The target is nitrate reductase from Lactobacillaceae, possibly a single domain of it: MINIEKLNSLKGGFIYLSKMIDYPTQDILNPDFLDDFKKNYPNTPHKDELTEIITAMQAYTLEDIKTHYVSLFELNNRYTLYMTYYKMTDSRERGQVLAKLKMLYEMFGVQIEGTELSDYLPLMLEFLTFSDWKDDYRQQDLKLLFSVIEDGTFNLLEKSEEESDDLYFRTISIIRAELRSCVEQPEVKQPKMTQTGGE

The starting binder is a nanobody of 120 residues: QVQLQESGGGLVQPGGSLRLSCAASGLTSNLTRMSWYRQAPGKERELVATTGASVSLIQYADSVKGRFTISRDNAKNTVSLQMNSLKPEDTAVYYCNLRNYGGGGPSDYWGQGTQVTVSS

The site is largely helical. The nanobody's CDR1 meets the target around Ile15, Tyr16 and Phe33, CDR2 lies between the Gly109 to Glu113 loop and the helix carrying Glu126 and Phe130, and CDR3 reaches toward Thr129. Numbering runs sequentially along each chain, without an antibody scheme. All structures and binding outcomes here are computed rather than measured. Each trial modifies the template, the leading design at that point, and is compared with it.

The first trial puts glutamate in place of Leu57, a CDR2 residue nestled against the target's Val110, Leu123, Glu126 and Phe127. Predicted binding is much weaker, and the model cannot place the nanobody reliably. A negative charge probably suits neither this mostly greasy patch nor the acidic Glu126 beside it.

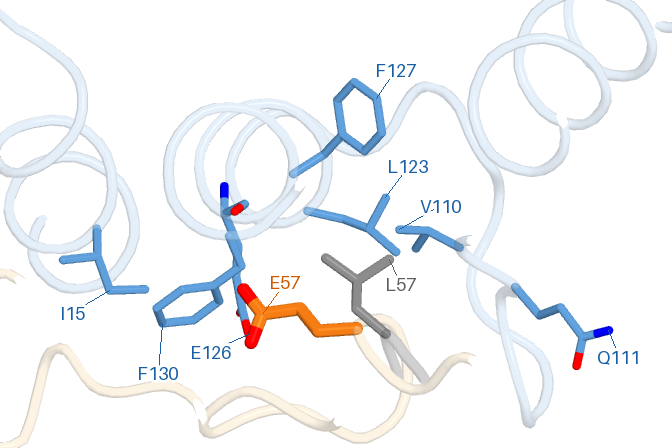
Glutamate in place of Leu57, overlaid on the template's pose near Val110, Leu123, Glu126 and Phe127, with the old side chain gray, the new one orange and target residues blue. The close-ups each come from a single predicted structure, whose polar contacts are dashed; some don't hold up in repeat predictions, and the text doesn't count them.

Next comes histidine in place of Ser56, a CDR2 residue whose backbone hydrogen-bonds to that of the target's Glu113. This variant is predicted to bind worse. The histidine gains a hydrogen bond to Asp22 and touches Tyr120, Leu123 and Glu126, but the binder's Ala53 and Ser54 lose their backbone bonds to Glu126. That loss may outweigh the gains.

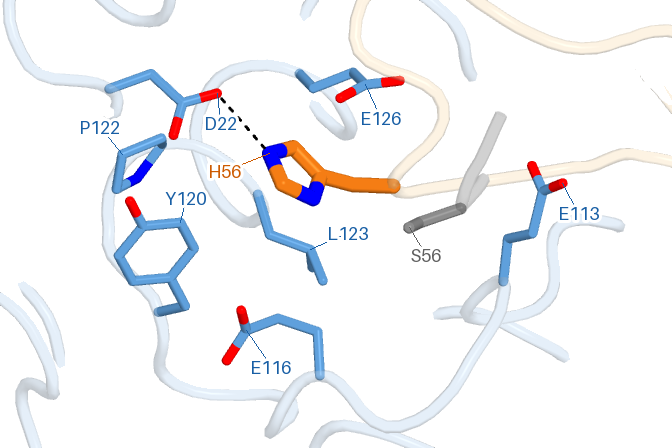
Histidine in place of Ser56, with the target's Asp22, Glu113, Tyr120, Leu123 and Glu126.

In CDR1, aspartate goes in place of Leu31, which rests among the target's Ile15, Tyr16, Lys19 and Phe33. The replacement is predicted to weaken binding sharply, leaving the arrangement of the complex uncertain. Even with a lysine nearby, a short, charged side chain seems a poor substitute for leucine's hydrophobic surface.

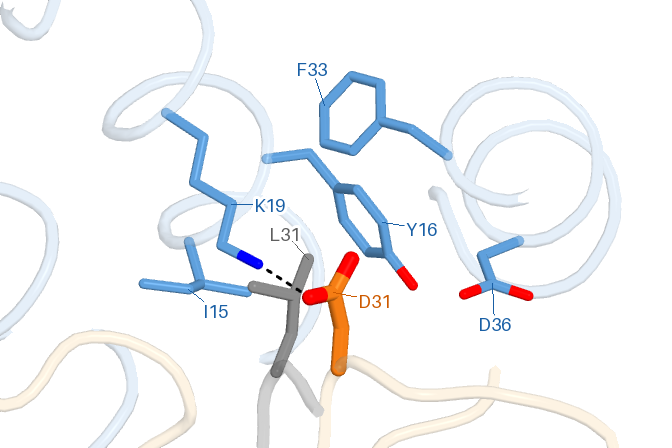
Aspartate in place of Leu31, with the target's Ile15, Tyr16, Lys19 and Phe33.

Back in CDR2, a trial puts proline in place of Ser54, whose backbone hydrogen-bonds to the target's Glu126. Predicted binding is far weaker, and no dependable binding geometry emerges. Proline has no backbone NH to donate and restricts the shape of a loop, so it probably removes this bond and may distort the turn.

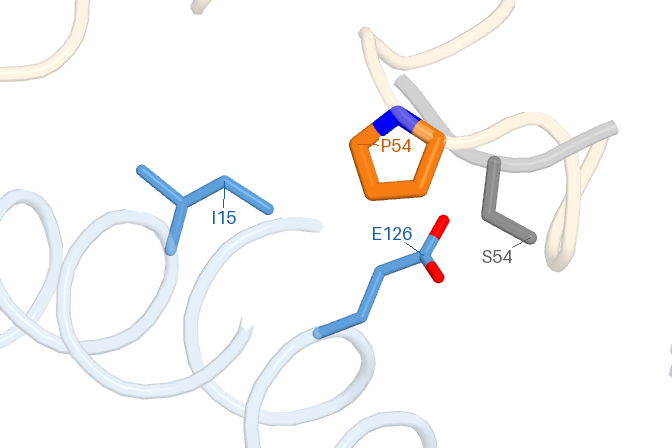
Proline in place of Ser54, with the target's Ile15 and Glu126.

Three replacements then arrive together: histidine in place of Gln59, serine in place of Tyr101 and glutamine in place of Gly102. On the target, Gln59 touches Gly109, Gly102 grazes Asn40, and Tyr101 lies against Lys11, Thr129 and Phe130 while bonding to the Thr129 backbone. The combination is predicted to bind much worse, with no trustworthy placement. Losing the aromatic ring is a plausible cause, but the effects cannot be separated.

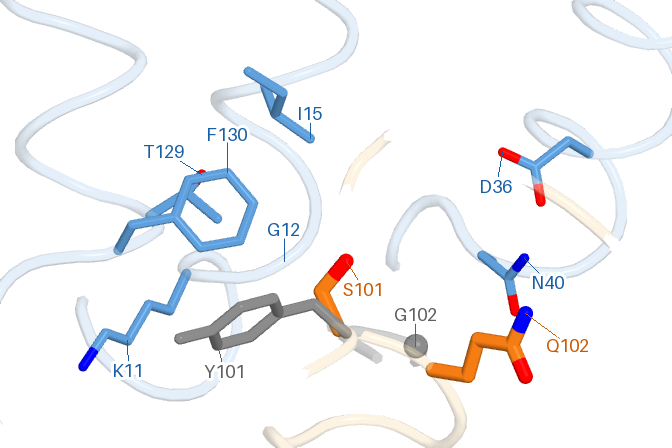
Serine in place of Tyr101 and glutamine in place of Gly102, with the target's Lys11, Asn40, Thr129 and Phe130.

The next trial has arginine in place of Gly52, a CDR2 residue that only brushes the target's Glu126 and Phe130. Predicted binding is much weaker, and the model is unsure where the nanobody sits. Although arginine could in principle pair with the glutamate, there is probably too little room for it.

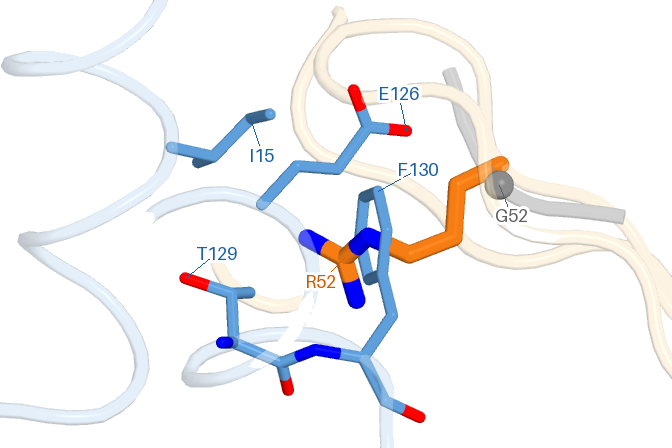
Arginine in place of Gly52, overlaid on the template's pose near the target's Ile15, Glu126, Thr129 and Phe130.

At the same position, serine goes in place of Gly52 and its light contact with Glu126 and Phe130. This is predicted to strengthen binding. The serine hydrogen-bonds to Glu126 and settles against both target residues, though the binder's Tyr101 slips away from Lys11. A small hydroxyl side chain apparently fills the gap without crowding it. Ser52 joins the template.

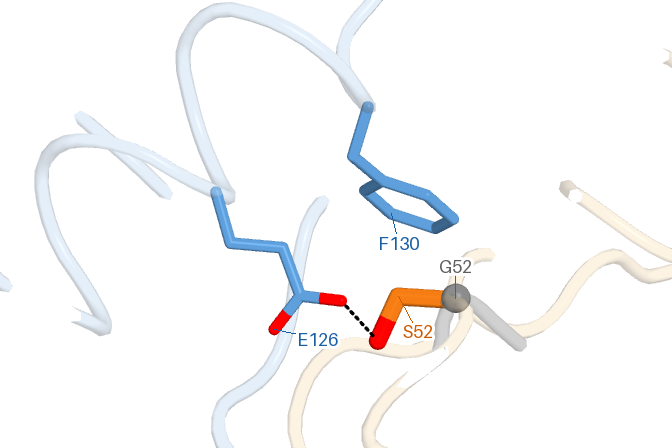
Serine in place of Gly52, with the target's Glu126 and Phe130.

On this template comes tyrosine in place of Leu57, which now touches the target's Ile112 and Phe130 as well as its earlier partners. The variant is predicted to bind far worse, and its position on the target is unresolved. The flat ring or its polar hydroxyl may fit this patch poorly. The template keeps leucine.

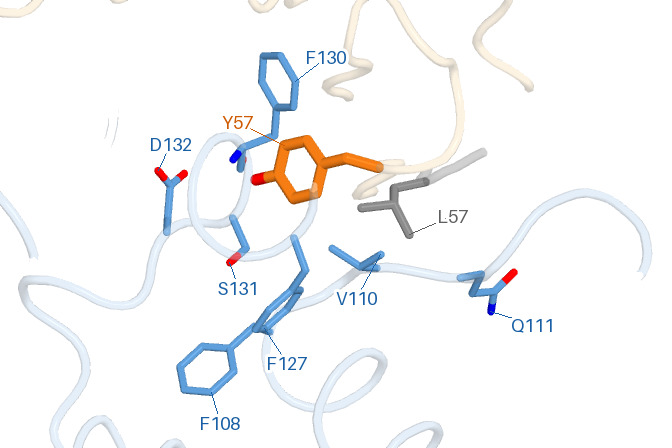
Tyrosine in place of Leu57, with the target's Phe108, Val110, Phe127 and Phe130.

Another trial puts arginine in place of Ser56, whose contact is still the backbone bond to the target's Glu113. Predicted binding is much stronger. Arginine keeps that bond, stretches along Glu116, Tyr120 and Leu123, and forms a salt bridge with Asp22. Unlike histidine, it leaves the backbone bonds to Glu126 intact. Its flexible reach and positive charge likely suit this acidic area, although histidine was tried before Ser52 was present. Arg56 is carried forward.

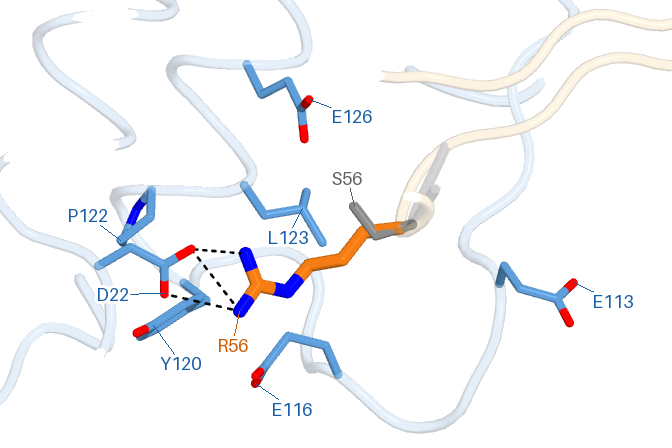
Arginine in place of Ser56, with the target's Asp22, Glu113, Glu116, Tyr120 and Leu123.

A combined trial brings tyrosine in place of Leu57, aspartate in place of Tyr101 and isoleucine in place of Gly102. Beforehand, Leu57 occupies its hydrophobic patch, Tyr101 leans on the target's Thr129, and Gly102 skims Asn40. Together they are predicted to weaken binding greatly, and the model finds no convincing complex. Tyrosine at 57 did similar damage alone, so this says little about the two CDR3 replacements.

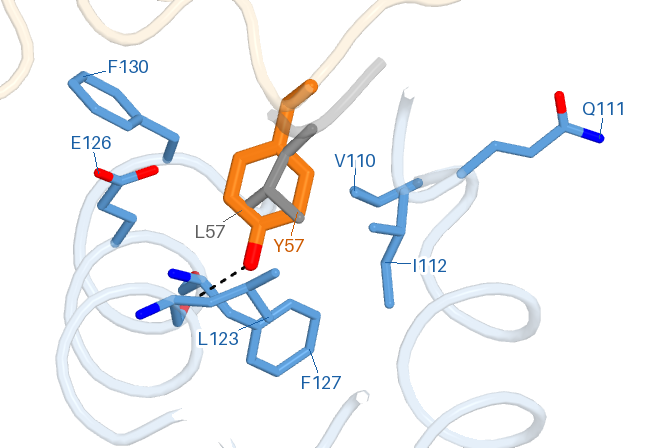
Tyrosine in place of Leu57, with the target's Val110, Ile112, Leu123, Glu126, Phe127 and Phe130.

Then comes threonine in place of Ile58, a CDR2 residue that touches the target's Gln111 and Glu113 and pairs backbones with Gln111. Predicted binding is about the same. Threonine preserves the backbone bond and the Glu113 contact, suggesting that the main chain matters more here than the side chain. The template keeps isoleucine.

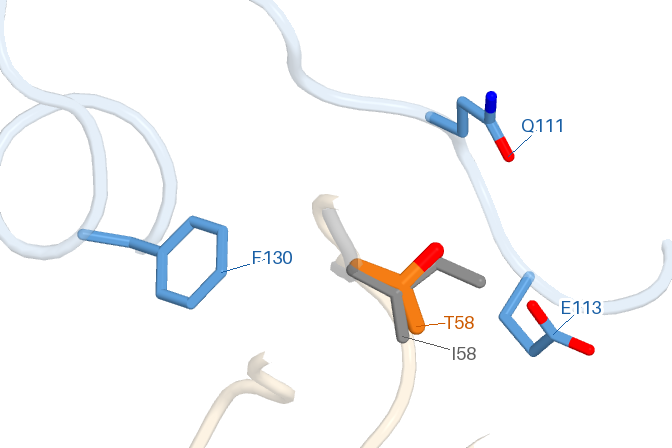
Threonine in place of Ile58, with the target's Gln111, Glu113 and Phe130.

The following trial combines threonine in place of Ile58 with two CDR3 replacements, tyrosine in place of Asn100 and aspartate in place of Gly103. Ile58 lies along the target loop as before, Asn100 has no lasting target contact, and the Gly103 backbone hydrogen-bonds to the target's Asn40. This design is predicted to bind better, and all three replacements enter the template.

Thr58 now hydrogen-bonds to Glu113, Asp103 keeps a backbone bond to Asn40, and Tyr100 finds no steady partner. Elsewhere, the binder's Asn30 gains a hydrogen bond to Asp27, while its Gln59 lets go of Phe108 and Val110. Since threonine alone was neutral, the CDR3 pair probably contributes, perhaps by shaping the loop, but no single replacement can take the credit.

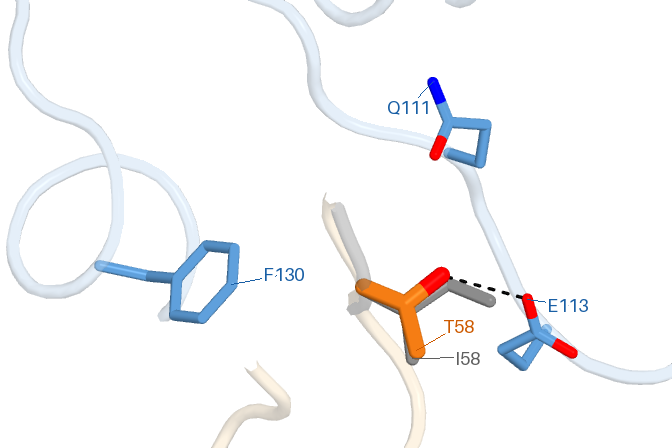
Threonine in place of Ile58 within the combined variant, with the target's Gln111, Glu113 and Phe130.

Next is arginine in place of Leu57, which remains surrounded by the target's Val110, Ile112, Leu123, Glu126, Phe127 and Phe130. Predicted binding is far weaker, with no reliable docking. Both charges have now fared badly here, which suggests that the patch's hydrophobic character counts for more than a possible pairing with Glu126.

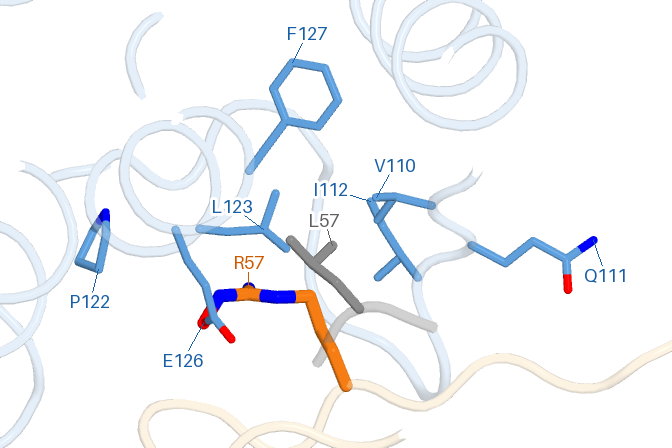
Arginine in place of Leu57, with the target's Val110, Ile112, Leu123, Glu126 and Phe127.

In CDR3, phenylalanine goes in place of Tyr101, which touches the target's Gly12 and Thr129 and hydrogen-bonds to the Thr129 backbone. Predicted binding is essentially unchanged. The ring stays against Thr129, while the bond and the Gly12 contact disappear, so the hydroxyl seems dispensable. Tyrosine remains in the template.

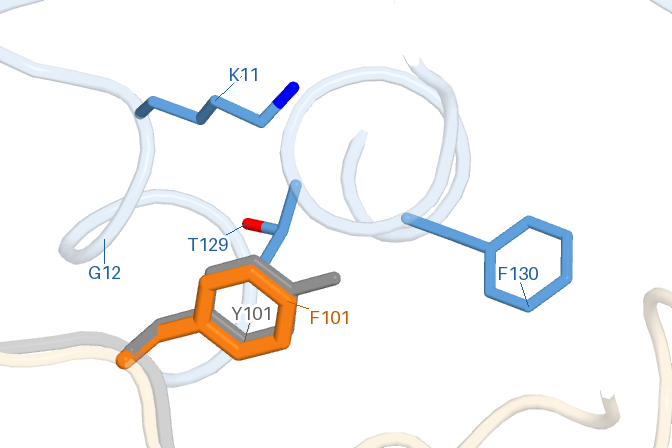
Phenylalanine in place of Tyr101, with the target's Lys11, Gly12, Thr129 and Phe130.

Another set puts tryptophan in place of Leu57, methionine in place of Gln59 and leucine in place of Gly102. The old residues contact the hydrophobic patch, Gly109 and, faintly, Asn40 on the target. The variant is predicted to bind worse and is not kept.

Tryptophan retains leucine's partners, reaches Tyr105 and Gln111, and hydrogen-bonds to the Leu123 backbone. Met59 adds Val110, Leu102 hardly meets Asn40, and the binder's Leu31 loses Lys19. These contacts do not explain the decline, and no one replacement can be blamed. The patch can evidently hold a large ring in the model, so size alone is unlikely to explain tyrosine's result.

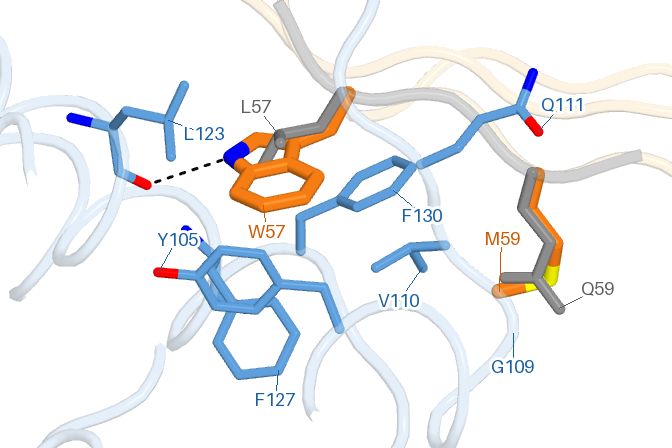
Tryptophan in place of Leu57 and methionine in place of Gln59, with the target's Tyr105, Gly109, Val110, Leu123 and Phe127.

In CDR1, isoleucine goes in place of Arg33, which forms a salt bridge with the target's Asp132, lies against Phe130 and bonds to its backbone. The variant is predicted to bind about as well as the template. Isoleucine keeps only the nonpolar contact with Phe130, and the binder's Tyr101 loses its bond to Thr129. The lost polar links may be worth little because water competes for them. Arg33 stays.

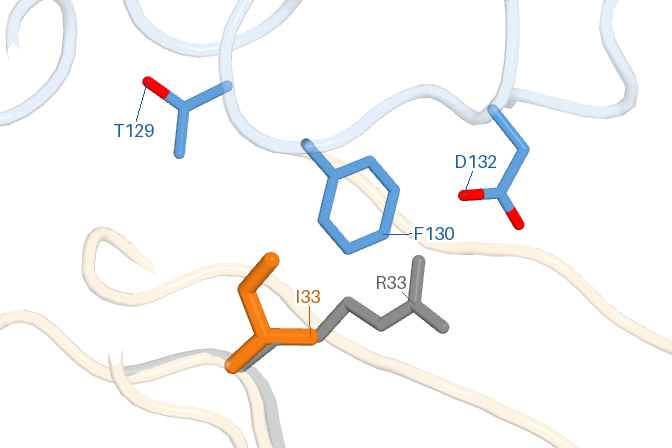
Isoleucine in place of Arg33, with the target's Thr129, Phe130 and Asp132.

The best design overall carries Ser52, Arg56, Thr58, Tyr100 and Asp103. It is predicted to bind much better than the starting nanobody, and its interface is modelled with confidence.

Its sequence is: QVQLQESGGGLVQPGGSLRLSCAASGLTSNLTRMSWYRQAPGKERELVATTSASVRLTQYADSVKGRFTISRDNAKNTVSLQMNSLKPEDTAVYYCNLRYYGDGGPSDYWGQGTQVTVSS

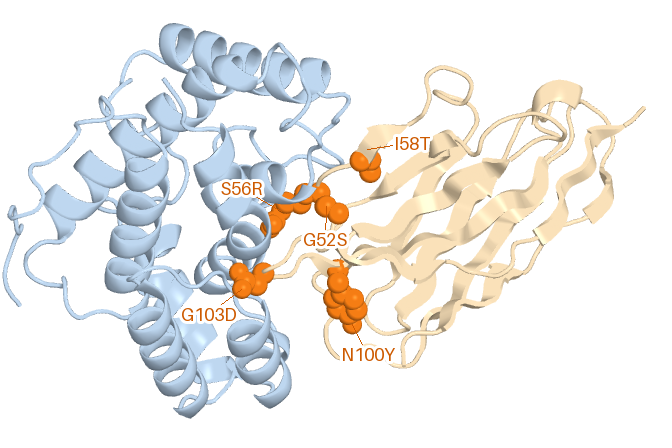
The whole final complex, with the target pale blue, the binder pale orange and side chains that differ from the start as orange spheres.

Against this target, the predictions favor two hydrophobic anchors on the binder: Leu31 against Ile15, Tyr16 and Phe33, and Leu57 in the patch around Val110, Leu123 and Phe127. Between them, the target's Glu126 is best served by a small hydrogen-bonding side chain at binder position 52 and the backbone NH groups of 53 and 54. Position 56 favors arginine, long and positive enough to pair with the target's Asp22, while the backbones of 56 and 58 hold the target's Glu113 and Gln111.

There is more freedom at binder position 33, which accepts arginine or isoleucine, at 58, which accepts isoleucine or threonine, and at 101, which accepts tyrosine or phenylalanine. Thr58, Tyr100 and Asp103 are supported only as a set. The predictions argue against aspartate at 31, arginine at 52, proline at 54, histidine at 56, and either a charge or tyrosine at 57.